# Reshaping a nanobody against a 4Fe-4S ferredoxin

The binder covers a ferredoxin surface where an extended strand runs beside cysteine-bearing loops and short helices, mixing hydrophobic side chains, positive charges and exposed backbone. The target comes from the TACK group of archaea, and the binder is a nanobody.

Target sequence: MIASGKALLTQRIKVSRGEIHIIDERCKQCRLCIELCPKEVLQESEKVNEKGYHLPEVIEKPEEGKICVACGICEIACPEYAIWVKEKKKNHQNGEINGKSSSNR

Starting design: QVQLQESGGGLVQAGGSLRLSCAASGSTSGILYMDWDRQAPGKQRELVATILYNGLIRYADSVKGRFTISRDNAKNTVYLQMNSLKPEDTAVYYCNARQLEPDGGLYSYWGQGTQVTVSS

Predicted complex (target, then binder):
């Protein structure tokens, strides 16, 4: 709870990998998730759901820096609640990732 | 880095209105979205409203129709207009920004919060 110039408290989230999950039957092919992904890890696929809508698919290219970092913008943008993101955790993490603050998000 | 400063909180009677402001300063490029969250005593922090960099807006069901989020890009300021306030809206309201820098680092910044108290 500290402001800059008066010691503003800044939380830096450790960069982590995200795991994107799609609920096929909810998708209506609006393409917002594809267009808004800042890491460009989503594209339209050949897969169609029961209503004939093409689903997004995850295509990561780590050599180009195109990896999901769990920013969550695709989940926020989807009007049908058809896509969500989970942080990948390989081990149980102890304590604070940031170390400077009592608050995490 | 980004600094966020909330203002506009206060005491208001039920049915009243308040407008919260969140001024962002510093290195603000790459902000993906900004949120208003709230936390009532003894409760978990909950998302209230989000505005994405392209202007798309999302609200929690509990505030739809009563609250309006907006942004003034020239002032780097996000607002929350809160109408028809209820006692259950009483909370500390926090501004949050999620930023992706060119180096691939993902950062979340929080303001210090502004108290909103709605009395009956």
């Amino acid at each position: 709870m500290i402001a800059s110039g008066k010691a503003l408290l800044t939380q830096r989230i450790k960069v982590s990998r995200g795991e994107i999950h799609i609920i096929d039957e909810r998708c209506k092919q609006c393409r917002l998730c594809i267009e808004l992904c800042p890491k460009e890890v989503l594209q339209e696929s050949e897969k169609v759901n029961e209503k004939g809508y093409h689903l997004p698919e995850v295509i990561e290219k780590p050599e180009e820096g195109k990896i999901c970092v769990a920013c969550g913008i695709c989940e926020i943008a989807c009007p049908e609640y058809a896509i969500w993101v989970k942080e990948k955790k390989k081990n149980h993490q102890n304590g604070e990732i940031n170390g400077k603050s009592s608050s995490n998000r | 880095q980004v600094q966020l400063q909330e203002s506009g909180g206060g005491l208001v009677q039920a049915g009243g209105s308040l407008r919260l402001s969140c001024a962002a300063s510093g290195s603000t490029s790459g902000i993906l979205y900004m949120d208003w969250d709230r936390q009532a005593p003894g409760k978990q922090r909950e998302l209230v409203a989000t505005i994405l960099y392209n202007g798309l807006i999302r609200y929690a069901d509990s505030v739809k129709g009563r609250f309006t989020i907006s942004r003034d890009n020239a002032k780097n300021t996000v607002y929350l207009q809160m109408n028809s306030l209820k006692p259950e809206d009483t909370a500390v309201y926090y501004c949050n920004a999620r930023q992706l820098e060119p180096d691939g680092g993902l950062y979340s910044y929080w303001g210090q919060g502004t108290q909103v108290t709605v009395s009956s």

All structures and outcomes here are computed predictions, untested by experiment. Numbering is sequential along each chain, and residues belong to the binder unless marked as the target's. Each mutant is built on, and compared with, the best design so far.

## Leucine 32 to aspartate, tyrosine 53 to arginine

Will the target be bound less tightly after these replacements?

Prediction: Yes, far less tightly. Leu32 in CDR1 rests on target Pro38 and Cys71, and Tyr53 in CDR2 on target Leu36 and Ile73. The mutant finds no reliable binding position. Charges probably suit this hydrophobic patch poorly, though either replacement could be responsible.

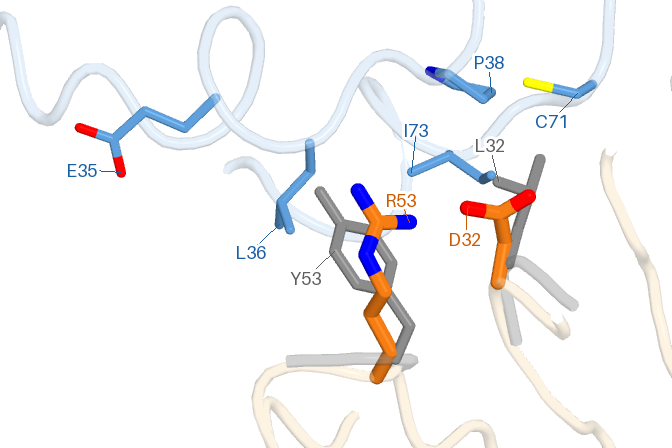
Leucine 32 to aspartate and tyrosine 53 to arginine, with old side chains gray, new ones orange, and target residues, including Leu36, Pro38, Cys71 and Ile73, blue. The close-ups each come from a single predicted structure, whose polar contacts are dashed; the text follows the consensus of the predictions, so the two can differ.

## Glycine 104 to asparagine

In which direction does this replacement push binding?

Prediction: Nowhere; it stays about level. Gly104 in CDR3 only grazes the target, whereas asparagine meets target Val15 and Val69 and hydrogen-bonds to target Lys39. However, the binder shifts and Ser108 leaves target Ile13, perhaps cancelling the gain. Glycine stays.

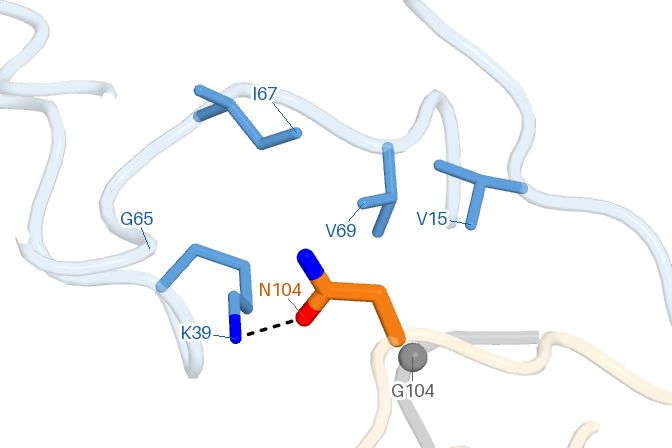
Glycine 104 to asparagine, near target Val15, Lys39 and Val69.

## Arginine 58 to isoleucine, leucine 106 to glycine

Is this pair harmful or helpful to binding?

Prediction: Harmful, apparently. Isoleucine in CDR2 still touches target Ile76 but cannot make arginine's hydrogen bonds to the backbone of target Ile76 and Ala77. In CDR3, position 106 trades contact with target Cys71 for a backbone bond to target Val15. The binder also shifts, so the cause remains uncertain.

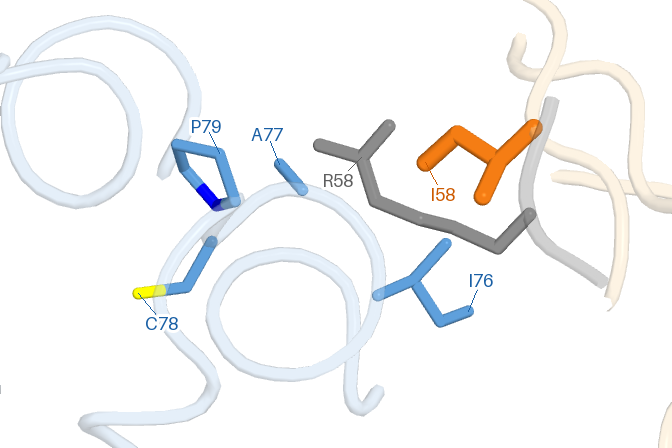
Arginine 58 to isoleucine, near target Ile76 and Ala77.

## Serine 108 to glycine

Does this mutant hold on to the target more tightly?

Prediction: Seemingly not; its grip loosens. This CDR3 position exchanges packing against target Ile13 for a backbone hydrogen bond to it, while Arg58 stops leaning on target Ile76. Glycine's flexibility may make the loop costlier to hold in place.

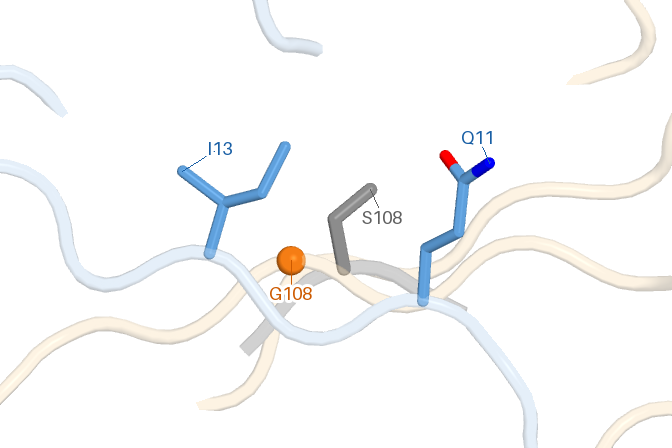
Serine 108 to glycine, near target Gln11 and Ile13.

## Arginine 58 to leucine

Would this mutant be preferred over the best design so far?

Prediction: No, the unchanged design binds far better. With leucine, no dependable arrangement of the complex emerges. Like isoleucine, it has no side-chain donors for the target backbone at Ile76 and Ala77, which suggests that arginine's hydrogen bonds matter.

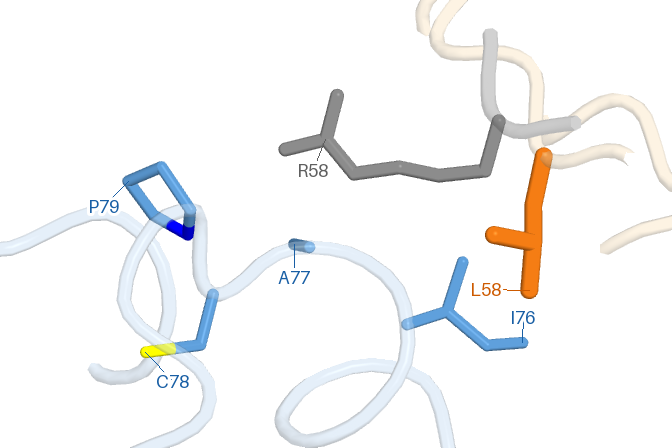
Arginine 58 to leucine, near target Ile76, Ala77 and Cys78.

## Leucine 56 to isoleucine, glycine 105 to asparagine

Is this mutant a tighter or a looser binder?

Prediction: Tighter. Isoleucine in CDR2 keeps leucine's contact with target Ala77, and Asn105 in CDR3 reaches target Lys14, where glycine merely brushed target Val15. The binder resettles, bringing Leu4 onto target Thr10 and Leu32 onto target Ile73, while Tyr53 and Asn54 draw back. Neither replacement can be credited alone, and both are carried forward.

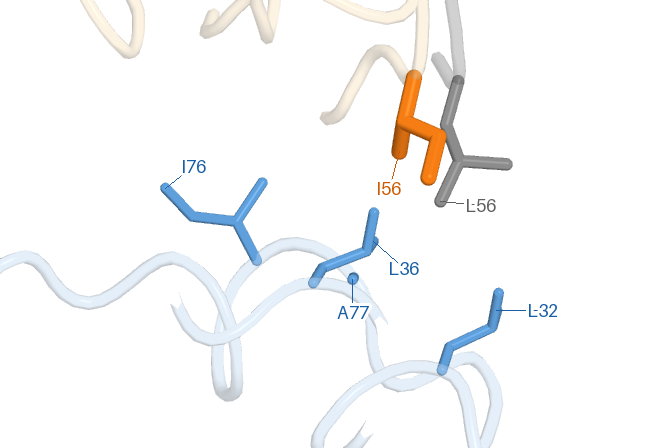
Leucine 56 to isoleucine, near target Leu36, Ile76 and Ala77.

## Tyrosine 107 to phenylalanine

Will the target be bound less tightly after this replacement?

Prediction: Yes, less tightly. Either ring lies against target Arg12 and Lys14 from CDR3, so the contacts leave the loss unexplained. Tyrosine's hydroxyl, which bonds to target Arg12 in the starting design, may suit these charged neighbours.

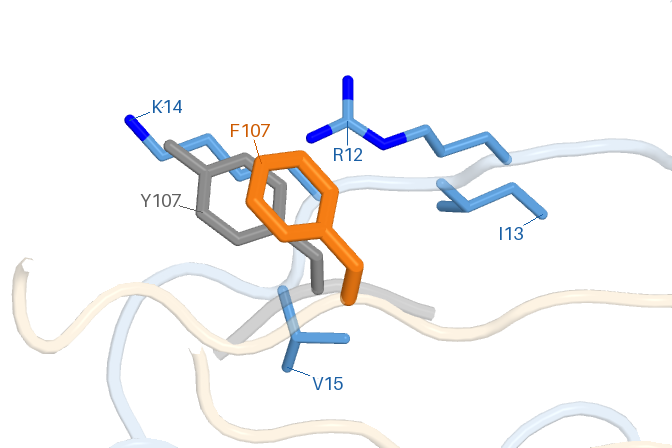
Tyrosine 107 to phenylalanine, near target Arg12 and Lys14.

## Leucine 100 to tyrosine, serine 108 to tryptophan

In which direction do these CDR3 replacements push binding?

Prediction: Steeply downward. Tyr100 adds target Pro38 to leucine's contact with target Lys39. Trp108 keeps the backbone bond that serine now makes with target Ile13, and presses against target Ile13 and Ser101. Yet Leu32 and Tyr33 both lose target Ile73, so the added bulk may unseat CDR1.

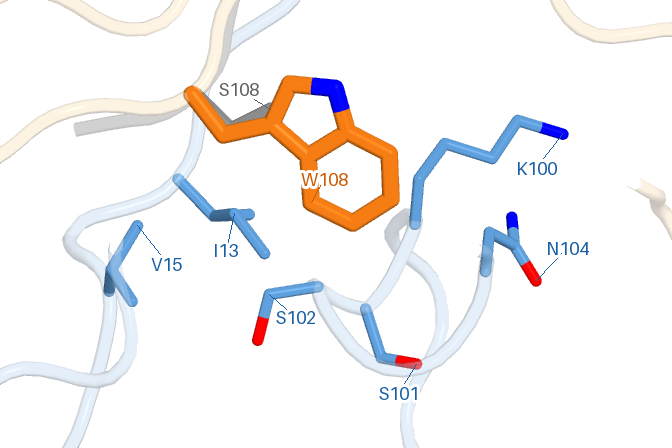
Serine 108 to tryptophan, near target Ile13, Val15 and Ser101.

## Leucine 32 to methionine

Is this replacement harmful or helpful to binding?

Prediction: Harmful, apparently. Methionine retains target Pro38 and Ile73 but loses target Cys71, and new bonds from Arg58 to target Cys78 and Tyr81 do not compensate. A flexible, unbranched chain may fit here less snugly.

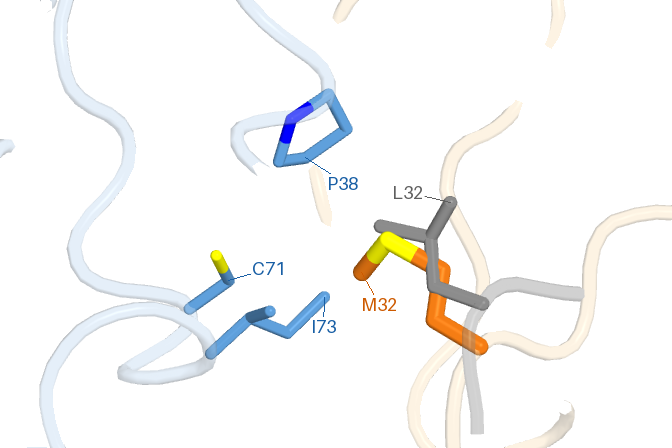
Leucine 32 to methionine, near target Pro38, Cys71 and Ile73.

## Tyrosine 53 to phenylalanine

Does this mutant hold on to the target more tightly?

Prediction: Seemingly yes. Tyr53 by now only skims target Leu36 and Ile73, and phenylalanine makes no lasting contact. Elsewhere, Arg58 gains a bond to the backbone of target Cys78, while Leu32 loses target Cys71. These contacts do not clearly explain the gain, although shedding a hydroxyl beside hydrophobic residues might help. Phe53 is kept.

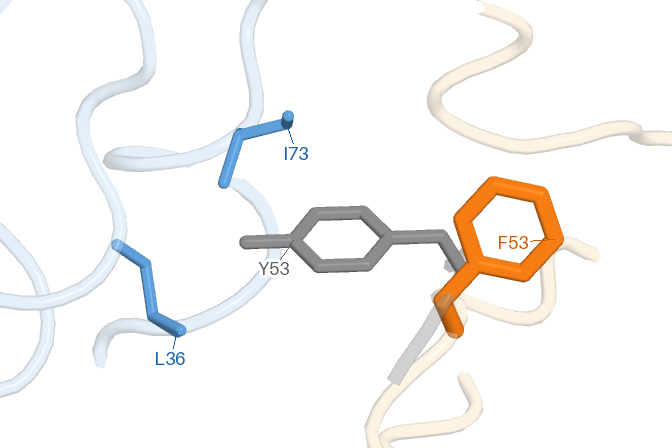
Tyrosine 53 to phenylalanine, near target Leu36 and Ile73.

## Arginine 98 to glycine

Would this mutant be preferred over the best design so far?

Prediction: No; neither binds appreciably better. Arg98 in CDR3 sits loosely by target Val15, Ala70, Cys71 and Arg105, and glycine has no steady partner. Phe53 gains target Ile73 while Tyr33 loses its contacts. The arginine seems to contribute little overall, but stays.

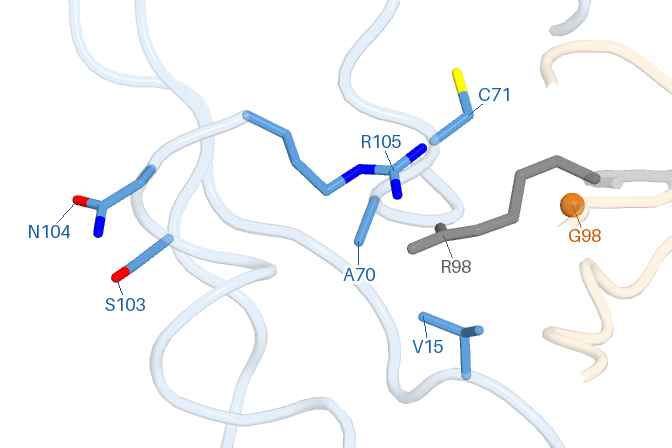
Arginine 98 to glycine, near target Val15, Ala70, Cys71 and Arg105.

## Tyrosine 33 to arginine

Is this mutant a tighter or a looser binder?

Prediction: Tighter. Arginine in CDR1 preserves tyrosine's hydrogen bond to the backbone of target Cys71 but gives up packing on target Ile73 and Ile76. Phe53 now meets target Ile73, and Gln3 bonds to target Thr10. Arginine's guanidinium group may be a better partner for the exposed backbone. Arg33 is carried forward.

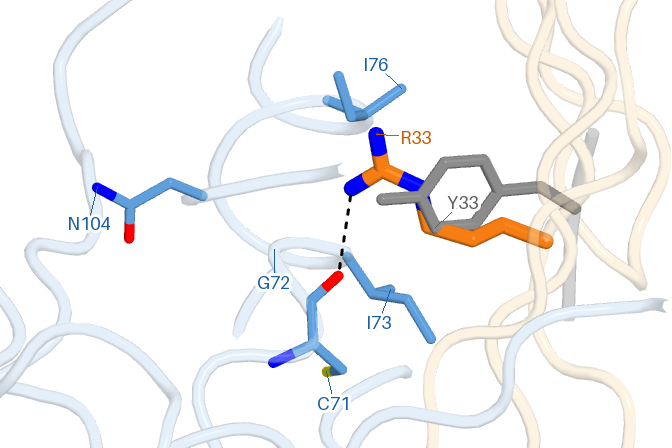
Tyrosine 33 to arginine, near target Cys71, Ile73 and Ile76.

## Arginine 33 to phenylalanine, tyrosine 107 to aspartate

Will the target be bound less tightly after these replacements?

Prediction: Yes, far less tightly. No credible bound position remains. Phenylalanine's side chain cannot hydrogen-bond to target Cys71, and aspartate, despite its complementary charge, lacks the ring that lies on target Arg12 and Lys14. Either loss could matter.

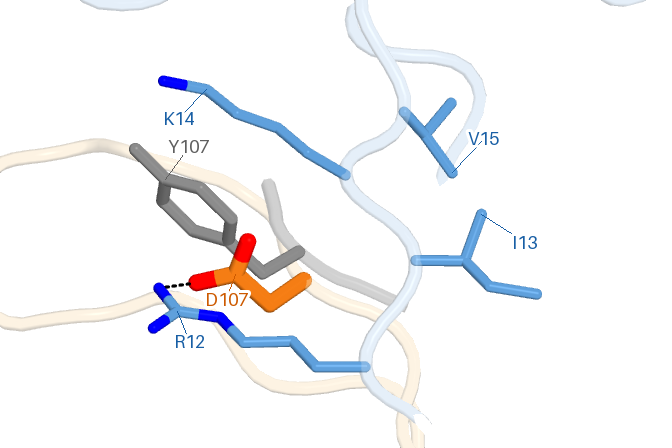
Tyrosine 107 to aspartate, near target Arg12 and Lys14.

## Arginine 33 to lysine, tyrosine 109 to asparagine

In which direction do these replacements push binding?

Prediction: Sharply downward. Lysine keeps the positive charge and touches target Ile76, but misses the bond to target Cys71. In CDR3, Tyr109 lies against target Thr10 and Arg12 and hydrogen-bonds to the latter, whereas the shorter asparagine hardly reaches them. Both changes plausibly contribute.

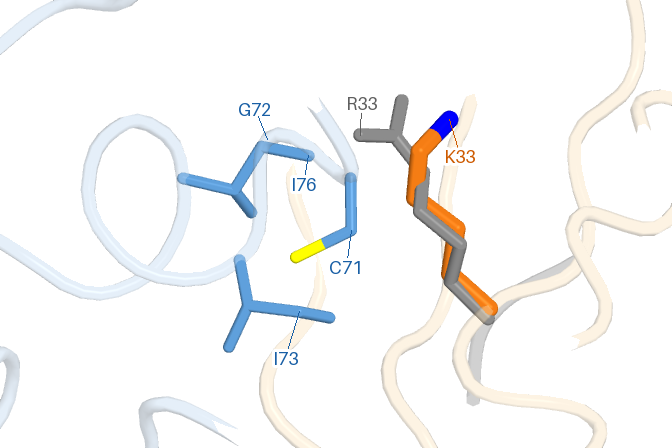
Arginine 33 to lysine, near target Cys71 and Ile76.

## Leucine 32 to isoleucine

Is this replacement harmful or helpful to binding?

Prediction: Neither, apparently. Isoleucine contacts target Cys71 and Ile73 but lets go of target Pro38, while Arg33 gains target Ile76. Given the methionine result, a compact, branched hydrophobic side chain seems to suit this spot. Leucine stays.

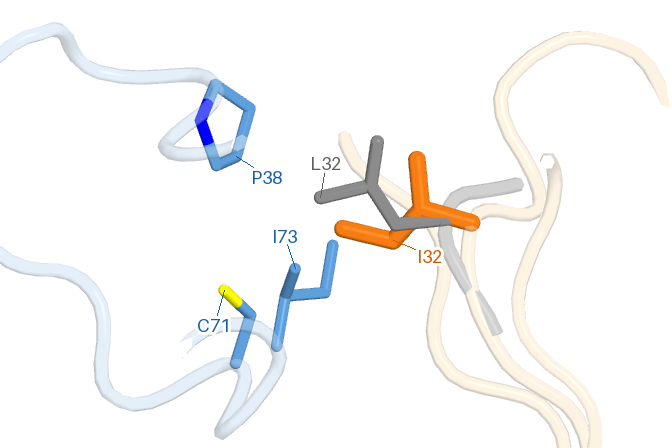
Leucine 32 to isoleucine, near target Pro38, Cys71 and Ile73.

## Glycine 104 to phenylalanine

Does this mutant hold on to the target more tightly?

Prediction: Seemingly not; its grip loosens. The backbone bond that position 104 now makes to target Lys39 survives, so lost contacts offer no explanation. The ring finds no partner and may be left exposed, a greater burden than the polar asparagine tolerated earlier.

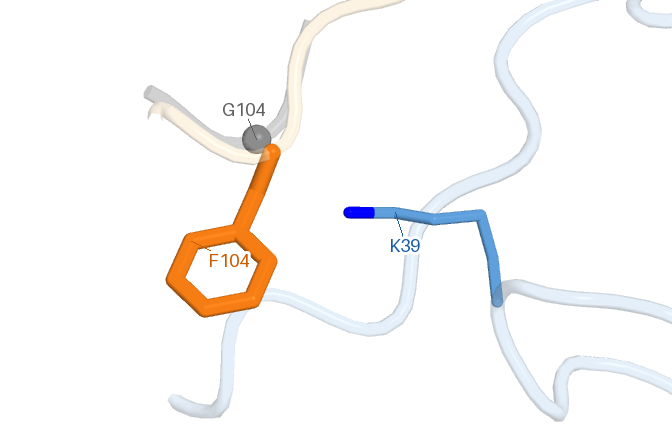
Glycine 104 to phenylalanine, near target Lys39.

## The best design overall

The best design combines tyrosine 33 to arginine, tyrosine 53 to phenylalanine, leucine 56 to isoleucine and glycine 105 to asparagine. It is predicted to bind far better than the start, through a confidently modelled interface.

Final design: QVQLQESGGGLVQAGGSLRLSCAASGSTSGILRMDWDRQAPGKQRELVATILFNGIIRYADSVKGRFTISRDNAKNTVYLQMNSLKPEDTAVYYCNARQLEPDGNLYSYWGQGTQVTVSS

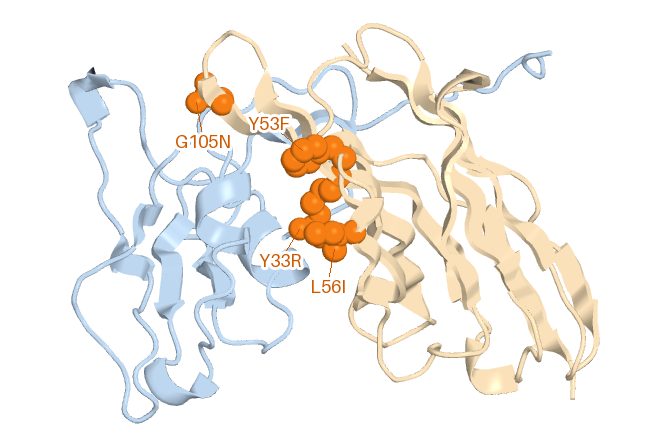
The final complex, with the target pale blue, the binder pale orange and side chains that differ from the start as orange spheres.

## What this target wants

On the hydrophobic patch around target Cys71, Ile73, Ile76 and Ala77, the predictions favor leucine or isoleucine at 32 and phenylalanine at 53, alongside Leu52 and Ile56. For the exposed target backbone, they favor arginine at 33 and 58, reaching Cys71, Ile76 and Cys78.

Along the target strand, they favor a CDR3 that pairs backbone to backbone through Leu106 and Ser108, continued by framework Trp110. Asn105, Tyr107 and Tyr109 cover target Thr10, Arg12 and Lys14, while Glu101 and Asp37 form salt bridges with target Arg12 and Arg105, respectively. The support for Ile56, Asn105 and Tyr109 comes from paired replacements.

The predictions disfavor aliphatic side chains at 58, methionine at 32, phenylalanine at 104 or 107, and glycine at 108. They also weigh against charges at 32 and 53 together, and large rings at 100 and 108 together, where extra contact accompanies much weaker predicted binding.